# Edits to a minibinder against Lactococcus acyl carrier protein

Target, Lactococcus acyl carrier protein: MTNKEILEEMLKWFSKRKKYVDTRTRINEQDIESLELLELFSYLETRFNVQFNLKELNKKSYESLENLSIGLSKNFNNIAWTDWYAVVVNIELPIFRRWLEFQFDRLVLFKIVDGKVLVGIQQGKNSKDSLRKIKEVVEKIEPYK

Starting binder: SVNYKDMTPEELKKYFEKEMEKNPSLKTLFELERKEFKNGSLSIDEEEEYYELEMKFRKELKQ

Co-folded model of the target and the binder:
Amino acid sequence: MTNKEILEEMLKWFSKRKKYVDTRTRINEQDIESLELLELFSYLETRFNVQFNLKELNKKSYESLENLSIGLSKNFNNIAWTDWYAVVVNIELPIFRRWLEFQFDRLVLFKIVDGKVLVGIQQGKNSKDSLRKIKEVVEKIEPYK
Amino acid sequence: SVNYKDMTPEELKKYFEKEMEKNPSLKTLFELERKEFKNGSLSIDEEEEYYELEMKFRKELKQ
């Protein structure tokens, strides 16, 4: 996920709320409240089906929406060392997506690309256990490029 | 409180089917999500409604 894609979703979110924002102006010099930023982060996490580690963002990331999108892009790209799998499920997709979120606390990603259901398992300590649990509930699973 | 983490997908399905009977917003959320998964997109108005409902759902889960 590029910073441009993240920035476009930020602008879309503010536009839906009828709020005009400038991408290069300091965030604290615009009419953007702390609660609105938290809601924006929740929106972006939902839209991109990721969990950002906001504690890793530095002070420079918060200087503008453009800088924030760059900081989040780097945060998301660290998650990009995720192993992706194509799955076949007999479970309704809204249910399956939420089961993944609850079971793995958003550490397993979900997306649909060209009609294929993909799950993303972050490389790490628990990745083998996550894969095993997913294999138990899906009908078919194979690595995806 | 409800322990979603210990539910199987089938248990979760039954739970949400019951909750959708009580909560029209949740029913609409899942209908929009099914439509997006099937069609690859939602209209602009449908996308706005989807995100409002998803945010409401997530707030309710934190309670």
């Amino acid at each position: 996920m590029t910073n441009k894609e993240i920035l476009e979703e930020m602008l879309k979110w503010f536009s839906k709320r009828k709020k005009y924002v400038d991408t290069r102006t300091r965030i604290n010099e615009q009419d953007i409240e702390s609660l609105e930023l938290l809601e924006l982060f929740s929106y972006l996490e939902t839209r991109f089906n990721v969990q950002f580690n906001l504690k890793e963002l530095n002070k420079k990331s918060y200087e503008s929406l453009e800088n924030l999108s760059i900081g989040l892009s780097k945060n998301f790209n660290n998650i990009a060392w995720t192993d992706w799998y194509a799955v076949v499920v007999n479970i309704e997709l809204p249910i399956f997506r939420r089961w993944l979120e609850f079971q793995f606390d958003r550490l397993v990603l979900f997306k649909i690309v060209d009609g294929k259901v993909l799950v993303g398992i972050q490389q790490g300590k628990n990745s083998k256990d996550s894969l095993r649990k997913i294999k138990e509930v899906v009908e078919k699973i194979e690595p995806y490029k | 409180s409800v322990n979603y983490k210990d539910m199987t997908p089938e248990e979760l399905k039954k739970y949400f089917e019951k909750e959708m009977e009580k909560n029209p917003s949740l029913k609409t959320l899942f209908e929009l999500e099914r439509k997006e998964f099937k069609n690859g997109s939602l209209s602009i108005d449908e996308e706005e409604e989807y995100y409002e409902l998803e945010m409401k759902f997530r707030k309710e889960l934190k309670q």

All structures and effects on binding were computed, and none was confirmed by experiment.

## F37M/E54R/L61V

F37M/E54R/L61V probably made a worse binder. Unlike the aromatic ring, M37 did not pack against target P94 and F110. R54 paired with target E101, but replaced salt bridges to target R97 and R98 with likely repulsion. V61 still touched target F102.

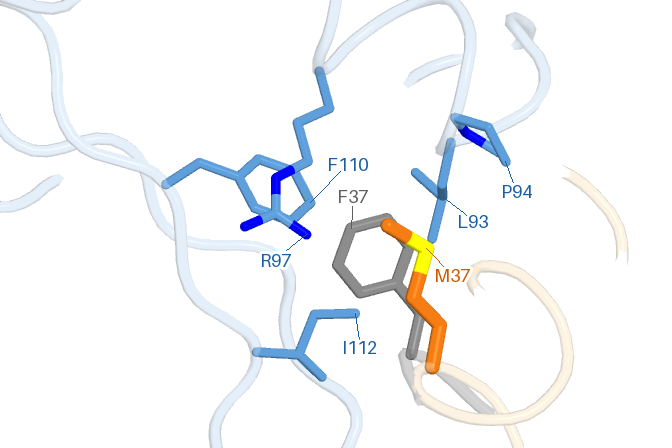
F37M near target L93, P94, F110 and I112, with the old side chain gray, the new one orange and target residues blue. Throughout, dashed lines are the polar contacts of just the one model drawn; the discussion ignores those that don't recur across predictions.

## K5Q/P9Q/Y50E

The predicted effect of K5Q/P9Q/Y50E on affinity was strongly detrimental. Q5 packed against target Q103. Q9 hydrogen-bonded to the target's V137 backbone but gave up proline's nonpolar contacts with target I91 and W99. Binder M7 lost its backbone hydrogen bond to W99, and E50 lacked tyrosine's bond to target R97.

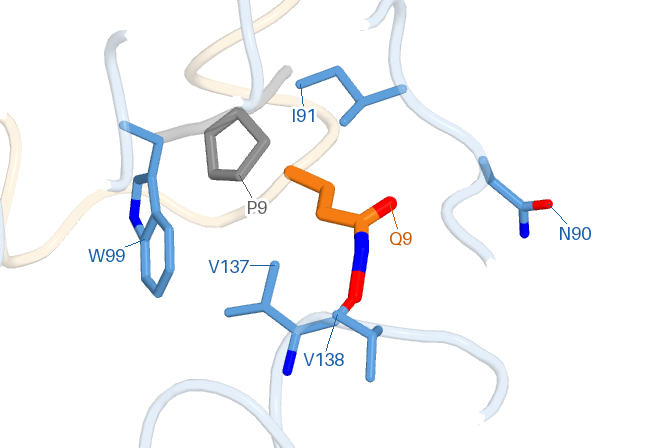
P9Q near target I91, W99 and V137.

## L12E/K13I/E47Y

The L12E/K13I/E47Y variant was predicted to bind far less strongly than the parent. It had no reliable pose. L12, in the binder's first helix, had nestled among target I95, R98, W99 and F102, where burying a charge would probably be costly. E47Y also removed the acid that had paired with target K12.

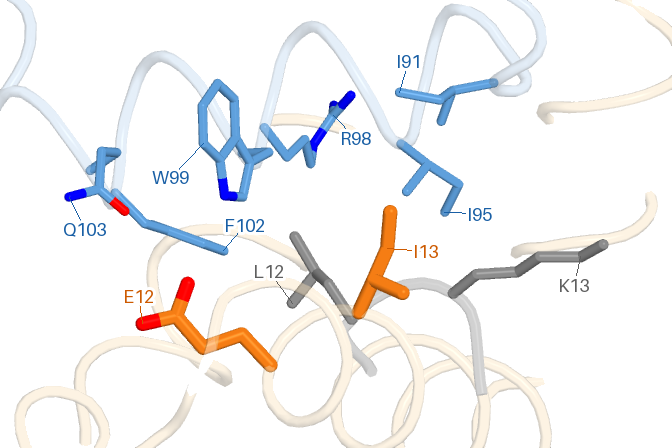
L12E/K13I laid onto the parent's pose, near target I91, I95, W99 and F102.

## F30Y/E33D/F37K

With F30Y/E33D/F37K, the modelled association deteriorated sharply. The binder could not be placed with confidence. All three positions, in its second helix, had packed around target P94. Lysine seemed a particularly poor substitute for F37, whose ring had also covered nonpolar target L93, F110 and I112.

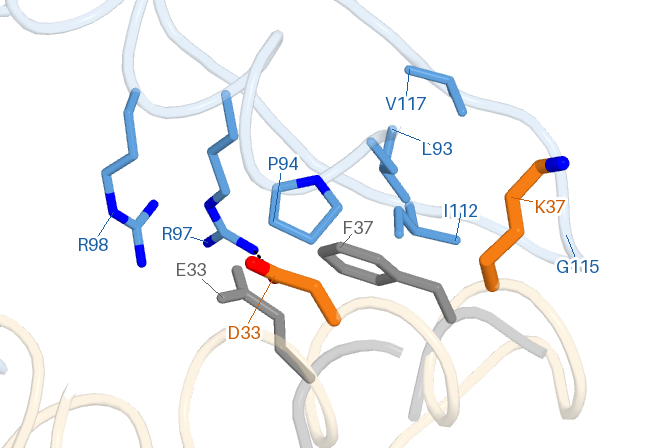
F37K/E33D near target L93, P94, R97, R98 and I112.

## K13V/F57Y/R58Y

K13V/F57Y/R58Y was probably a worse binder. V13 gained packing against target I95, but Y57 only grazed target R98, against which phenylalanine had rested. Y58 reduced a salt bridge with target E101 to a hydrogen bond, and binder E54 lost its pairing with R98. The losses along the third helix may have outweighed the gain.

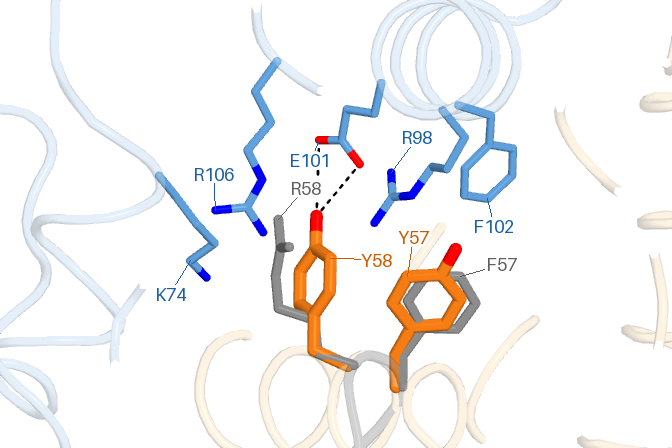
R58Y/F57Y near target R98, E101 and F102, with the old binder laid onto the new pose.

## F16M/E48D/M55V

F16M/E48D/M55V had no appreciable effect on predicted affinity. M16 lost contact with target R98 but kept I95 and F102, suggesting that a flexible nonpolar chain could replace the ring. Binder positions 48 and 55 had only brushed the target, so little was lost there. The parent was retained.

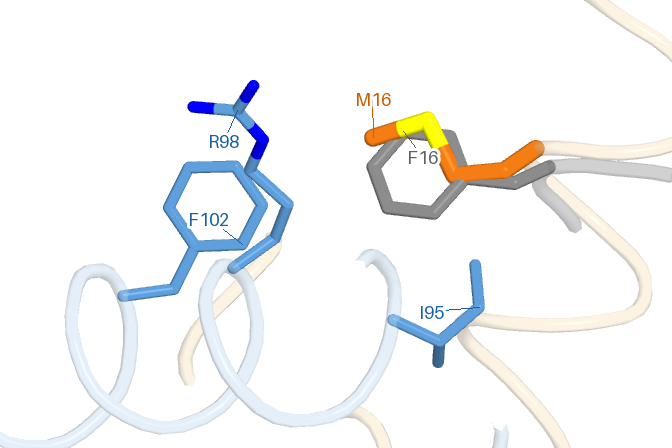
F16M near target I95, R98 and F102.

## Y4E/Y50D/L61F

The Y4E/Y50D/L61F variant was predicted to bind about as strongly as the parent and was not kept. E4 still packed against target F102, and as F61 drew away from that ring, binder F57 moved in. D50 made no hydrogen bond to target R97. That bond thus appeared dispensable, pointing to the other edits, especially P9Q, to explain the K5Q/P9Q/Y50E result.

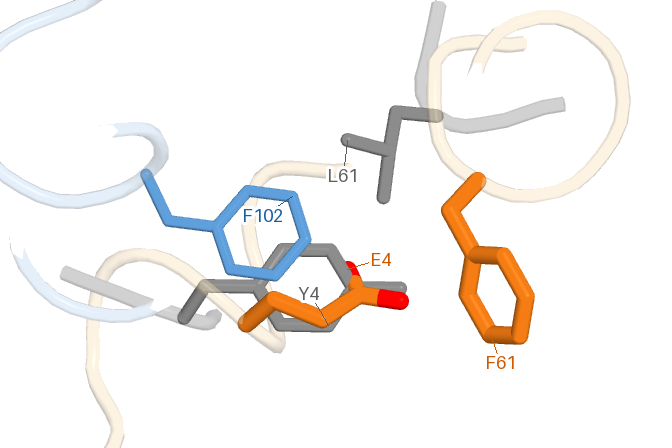
Y4E/L61F near target F102.

## L12D/K13L/E33Q

With L12D/K13L/E33Q, predicted binding fell steeply. No dependable pose emerged. An acid again replaced the leucine in a largely hydrophobic site, while E33Q removed the charge that had paired with target R97 and R98. Either could have been responsible.

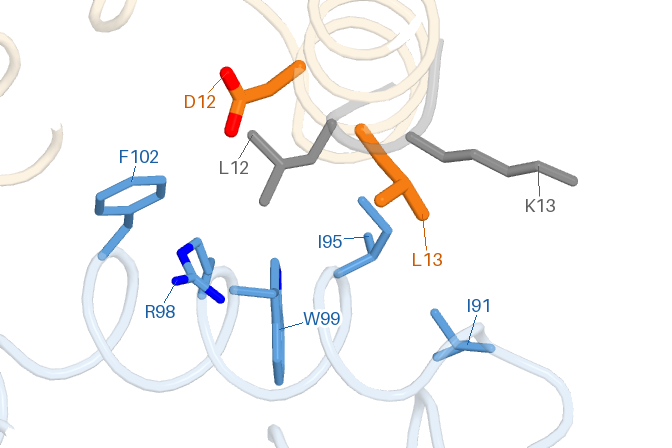
L12D/K13L laid onto the parent's pose, near target I91, I95, W99 and F102.

## E47A/E54S/M55Q

E47A/E54S/M55Q probably weakened binding. A47 and S54 made no stable contacts, whereas the glutamates had formed salt bridges with target K12 and with target R97 and R98, respectively. Q55 only skimmed target L35. The pose shifted, plausibly because the third helix had lost these charged anchors.

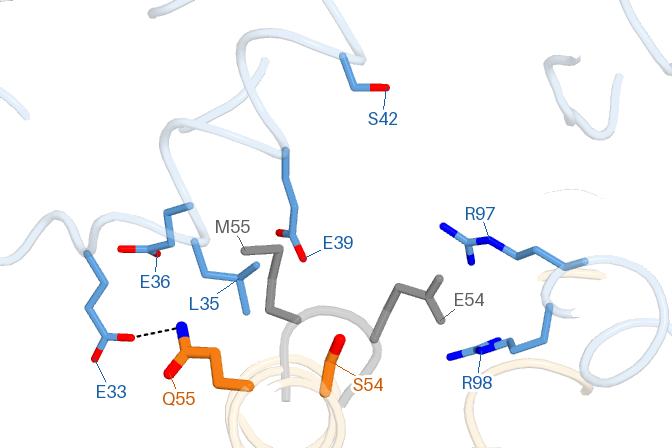
M55Q/E54S near target L35, S42, R97 and R98.

## K13L/F16M/Y50H

The expected effect of K13L/F16M/Y50H on affinity was beneficial, and this design became the parent. Lysine had scarcely reached target I95, whereas L13 packed against both I91 and I95. M16 behaved as before, H50 made no lasting contact, and binder R58 lost its salt bridge to target E101. The added hydrophobic packing was a plausible explanation, although no design isolated it.

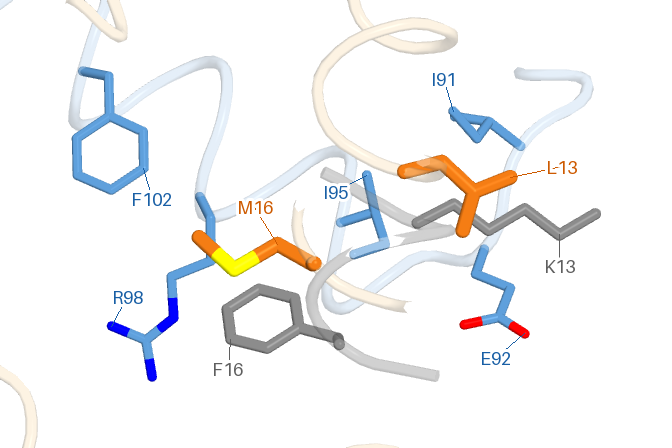
F16M/K13L near target I91, I95, R98 and F102.

## L12K/L13F/F37M

The L12K/L13F/F37M variant was predicted to bind much less strongly than the new parent. Its pose was unresolved. A positive charge at binder position 12 would sit among nonpolar groups and beside target R98. The design also put a bulkier residue at position 13 and removed the ring at 37, so the cause could not be assigned.

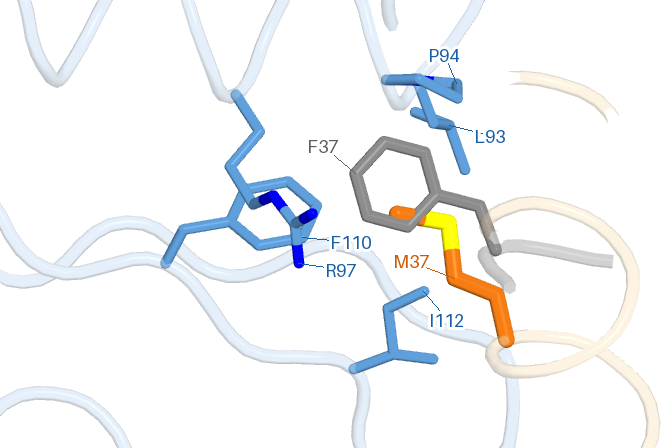
F37M near target L93, P94, F110 and I112.

## Y4A/L13V/E48M

With Y4A/L13V/E48M, the computed association worsened greatly. The shorter V13 kept target I95 but no longer reached I91. A4 still touched target F102, M48 had no consistent partner, and the pose moved. Smaller side chains may have loosened the fit, but the contacts did not fully explain so large a drop.

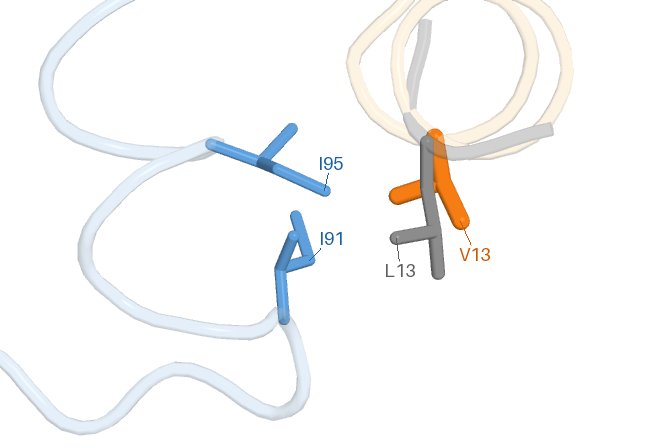
L13V near target I91 and I95, with the old binder laid onto the new pose.

## F30M/E33D/Y51F

F30M/E33D/Y51F was probably neutral for binding and was not carried forward. D33 preserved the salt bridges to target R97 and R98, while M30 lost most of the ring's packing and F51 moved from target E39 to S42. Binder L12 and M16 lost some packing, perhaps offset by a salt bridge from binder E36 to R97. Tolerance of D33 here cast further suspicion on F37K in the earlier second-helix design.

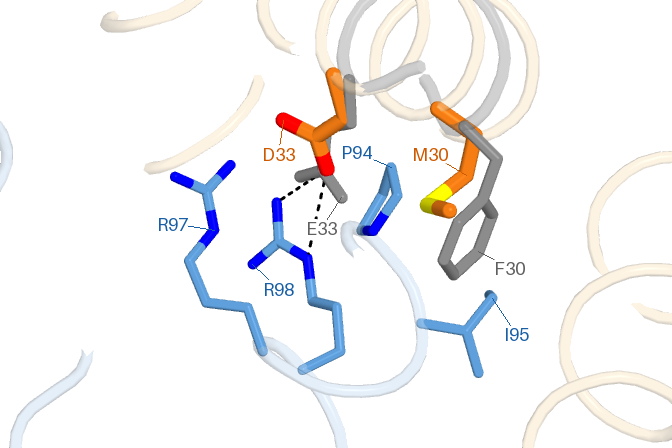
E33D/F30M near target P94, I95, R97 and R98.

## L12M/L13I/F37H

The modelled effect of L12M/L13I/F37H on affinity was severely detrimental. M12 kept its nonpolar partners but lost target R98, and I13 matched leucine's contacts. The smaller, more polar H37 lost target P94 and F110, as methionine had. This suggested that the patch needed a full hydrophobic ring, though M12 could have shared the blame.

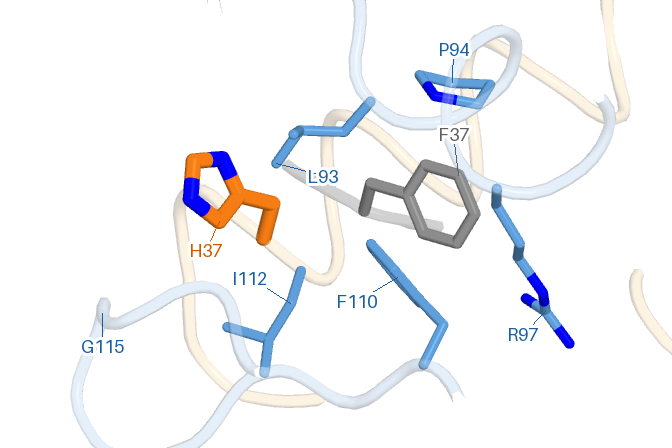
F37H near target L93, P94, F110 and I112.

## M7F/E10D/E54L

The M7F/E10D/E54L variant was predicted to bind less strongly than the parent. F7 kept the hydrogen bond to target W99, which used the binder's backbone. D10 lost a marginal contact with target I91, and binder L13 also lost its packing there. L54 could not form a salt bridge with target R98, a likely cost shared with arginine and serine at this position.

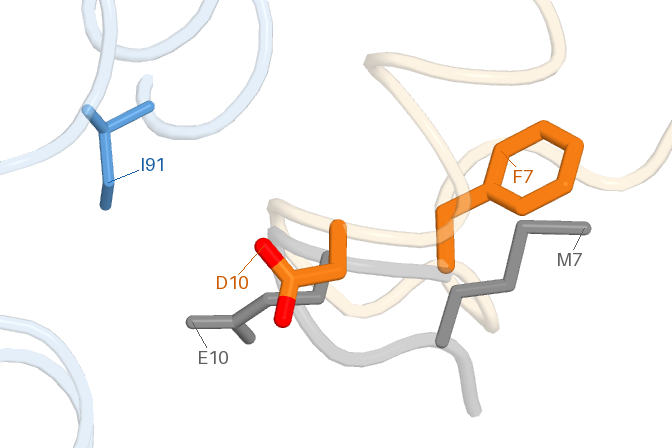
M7F/E10D near target I91.

## Y4F/F30M/E54D

With Y4F/F30M/E54D, the predicted association improved, and the edits were kept. F4 still packed against target F102, and binder residues 4, 5 and 7 gained backbone hydrogen bonds with target Q103. The shorter D54 retained the R98 salt bridge without crowding the like charge of target E101. M30 kept target P94 but lost I95, and binder E36 paired with target R97. The individual edits' contributions remained unresolved.

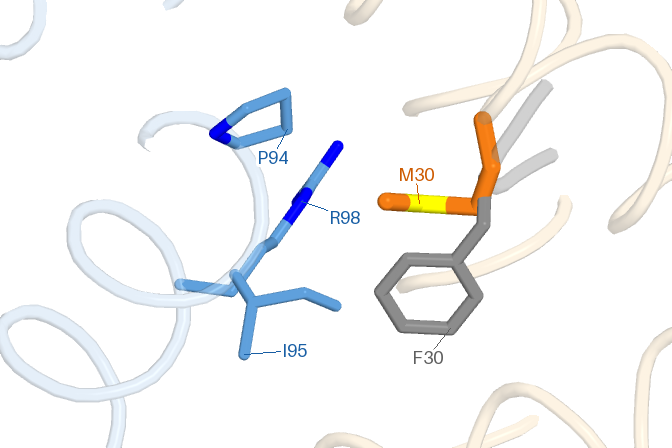
F30M near target P94, I95 and R98.

## Final design and favored interface

The best design combined K13L/F16M/Y50H with Y4F/F30M/E54D. It had a confidently modelled interface and was predicted to bind better than the starting binder.

Final binder: SVNFKDMTPEELLKYMEKEMEKNPSLKTLMELERKEFKNGSLSIDEEEEHYELDMKFRKELKQ

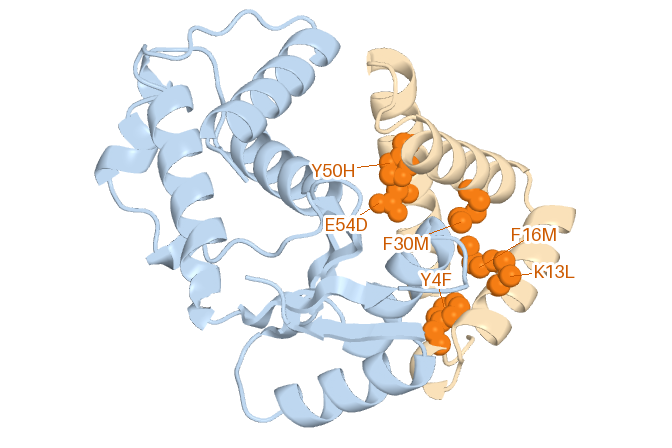
The final complex, with the target pale blue, the binder pale orange and side chains differing from the start as orange spheres.

Although edits were always tested in groups, the predictions favored hydrophobic coverage of two target patches. Binder P9, L12 and L13 covered the surface formed by target I91, I95, W99 and F102, while F37 covered target L93, P94, F110 and I112. Every design replacing P9, L12 or F37 fared worse. At position 13, the preferred residue was leucine, which could reach both target isoleucines.

Beside these patches, the predictions favored acids at binder positions 33 and 54, facing target R97 and R98, with aspartate at 54 in the best design. The N-terminal loop lay along target F102 and Q103, bonding largely through backbone. Methionine was tolerated at binder positions 16 and 30, and position 50 needed no specific contact. The changes to avoid were charge at position 12, loss of the phenyl ring at 37 and removal of the acid at 54.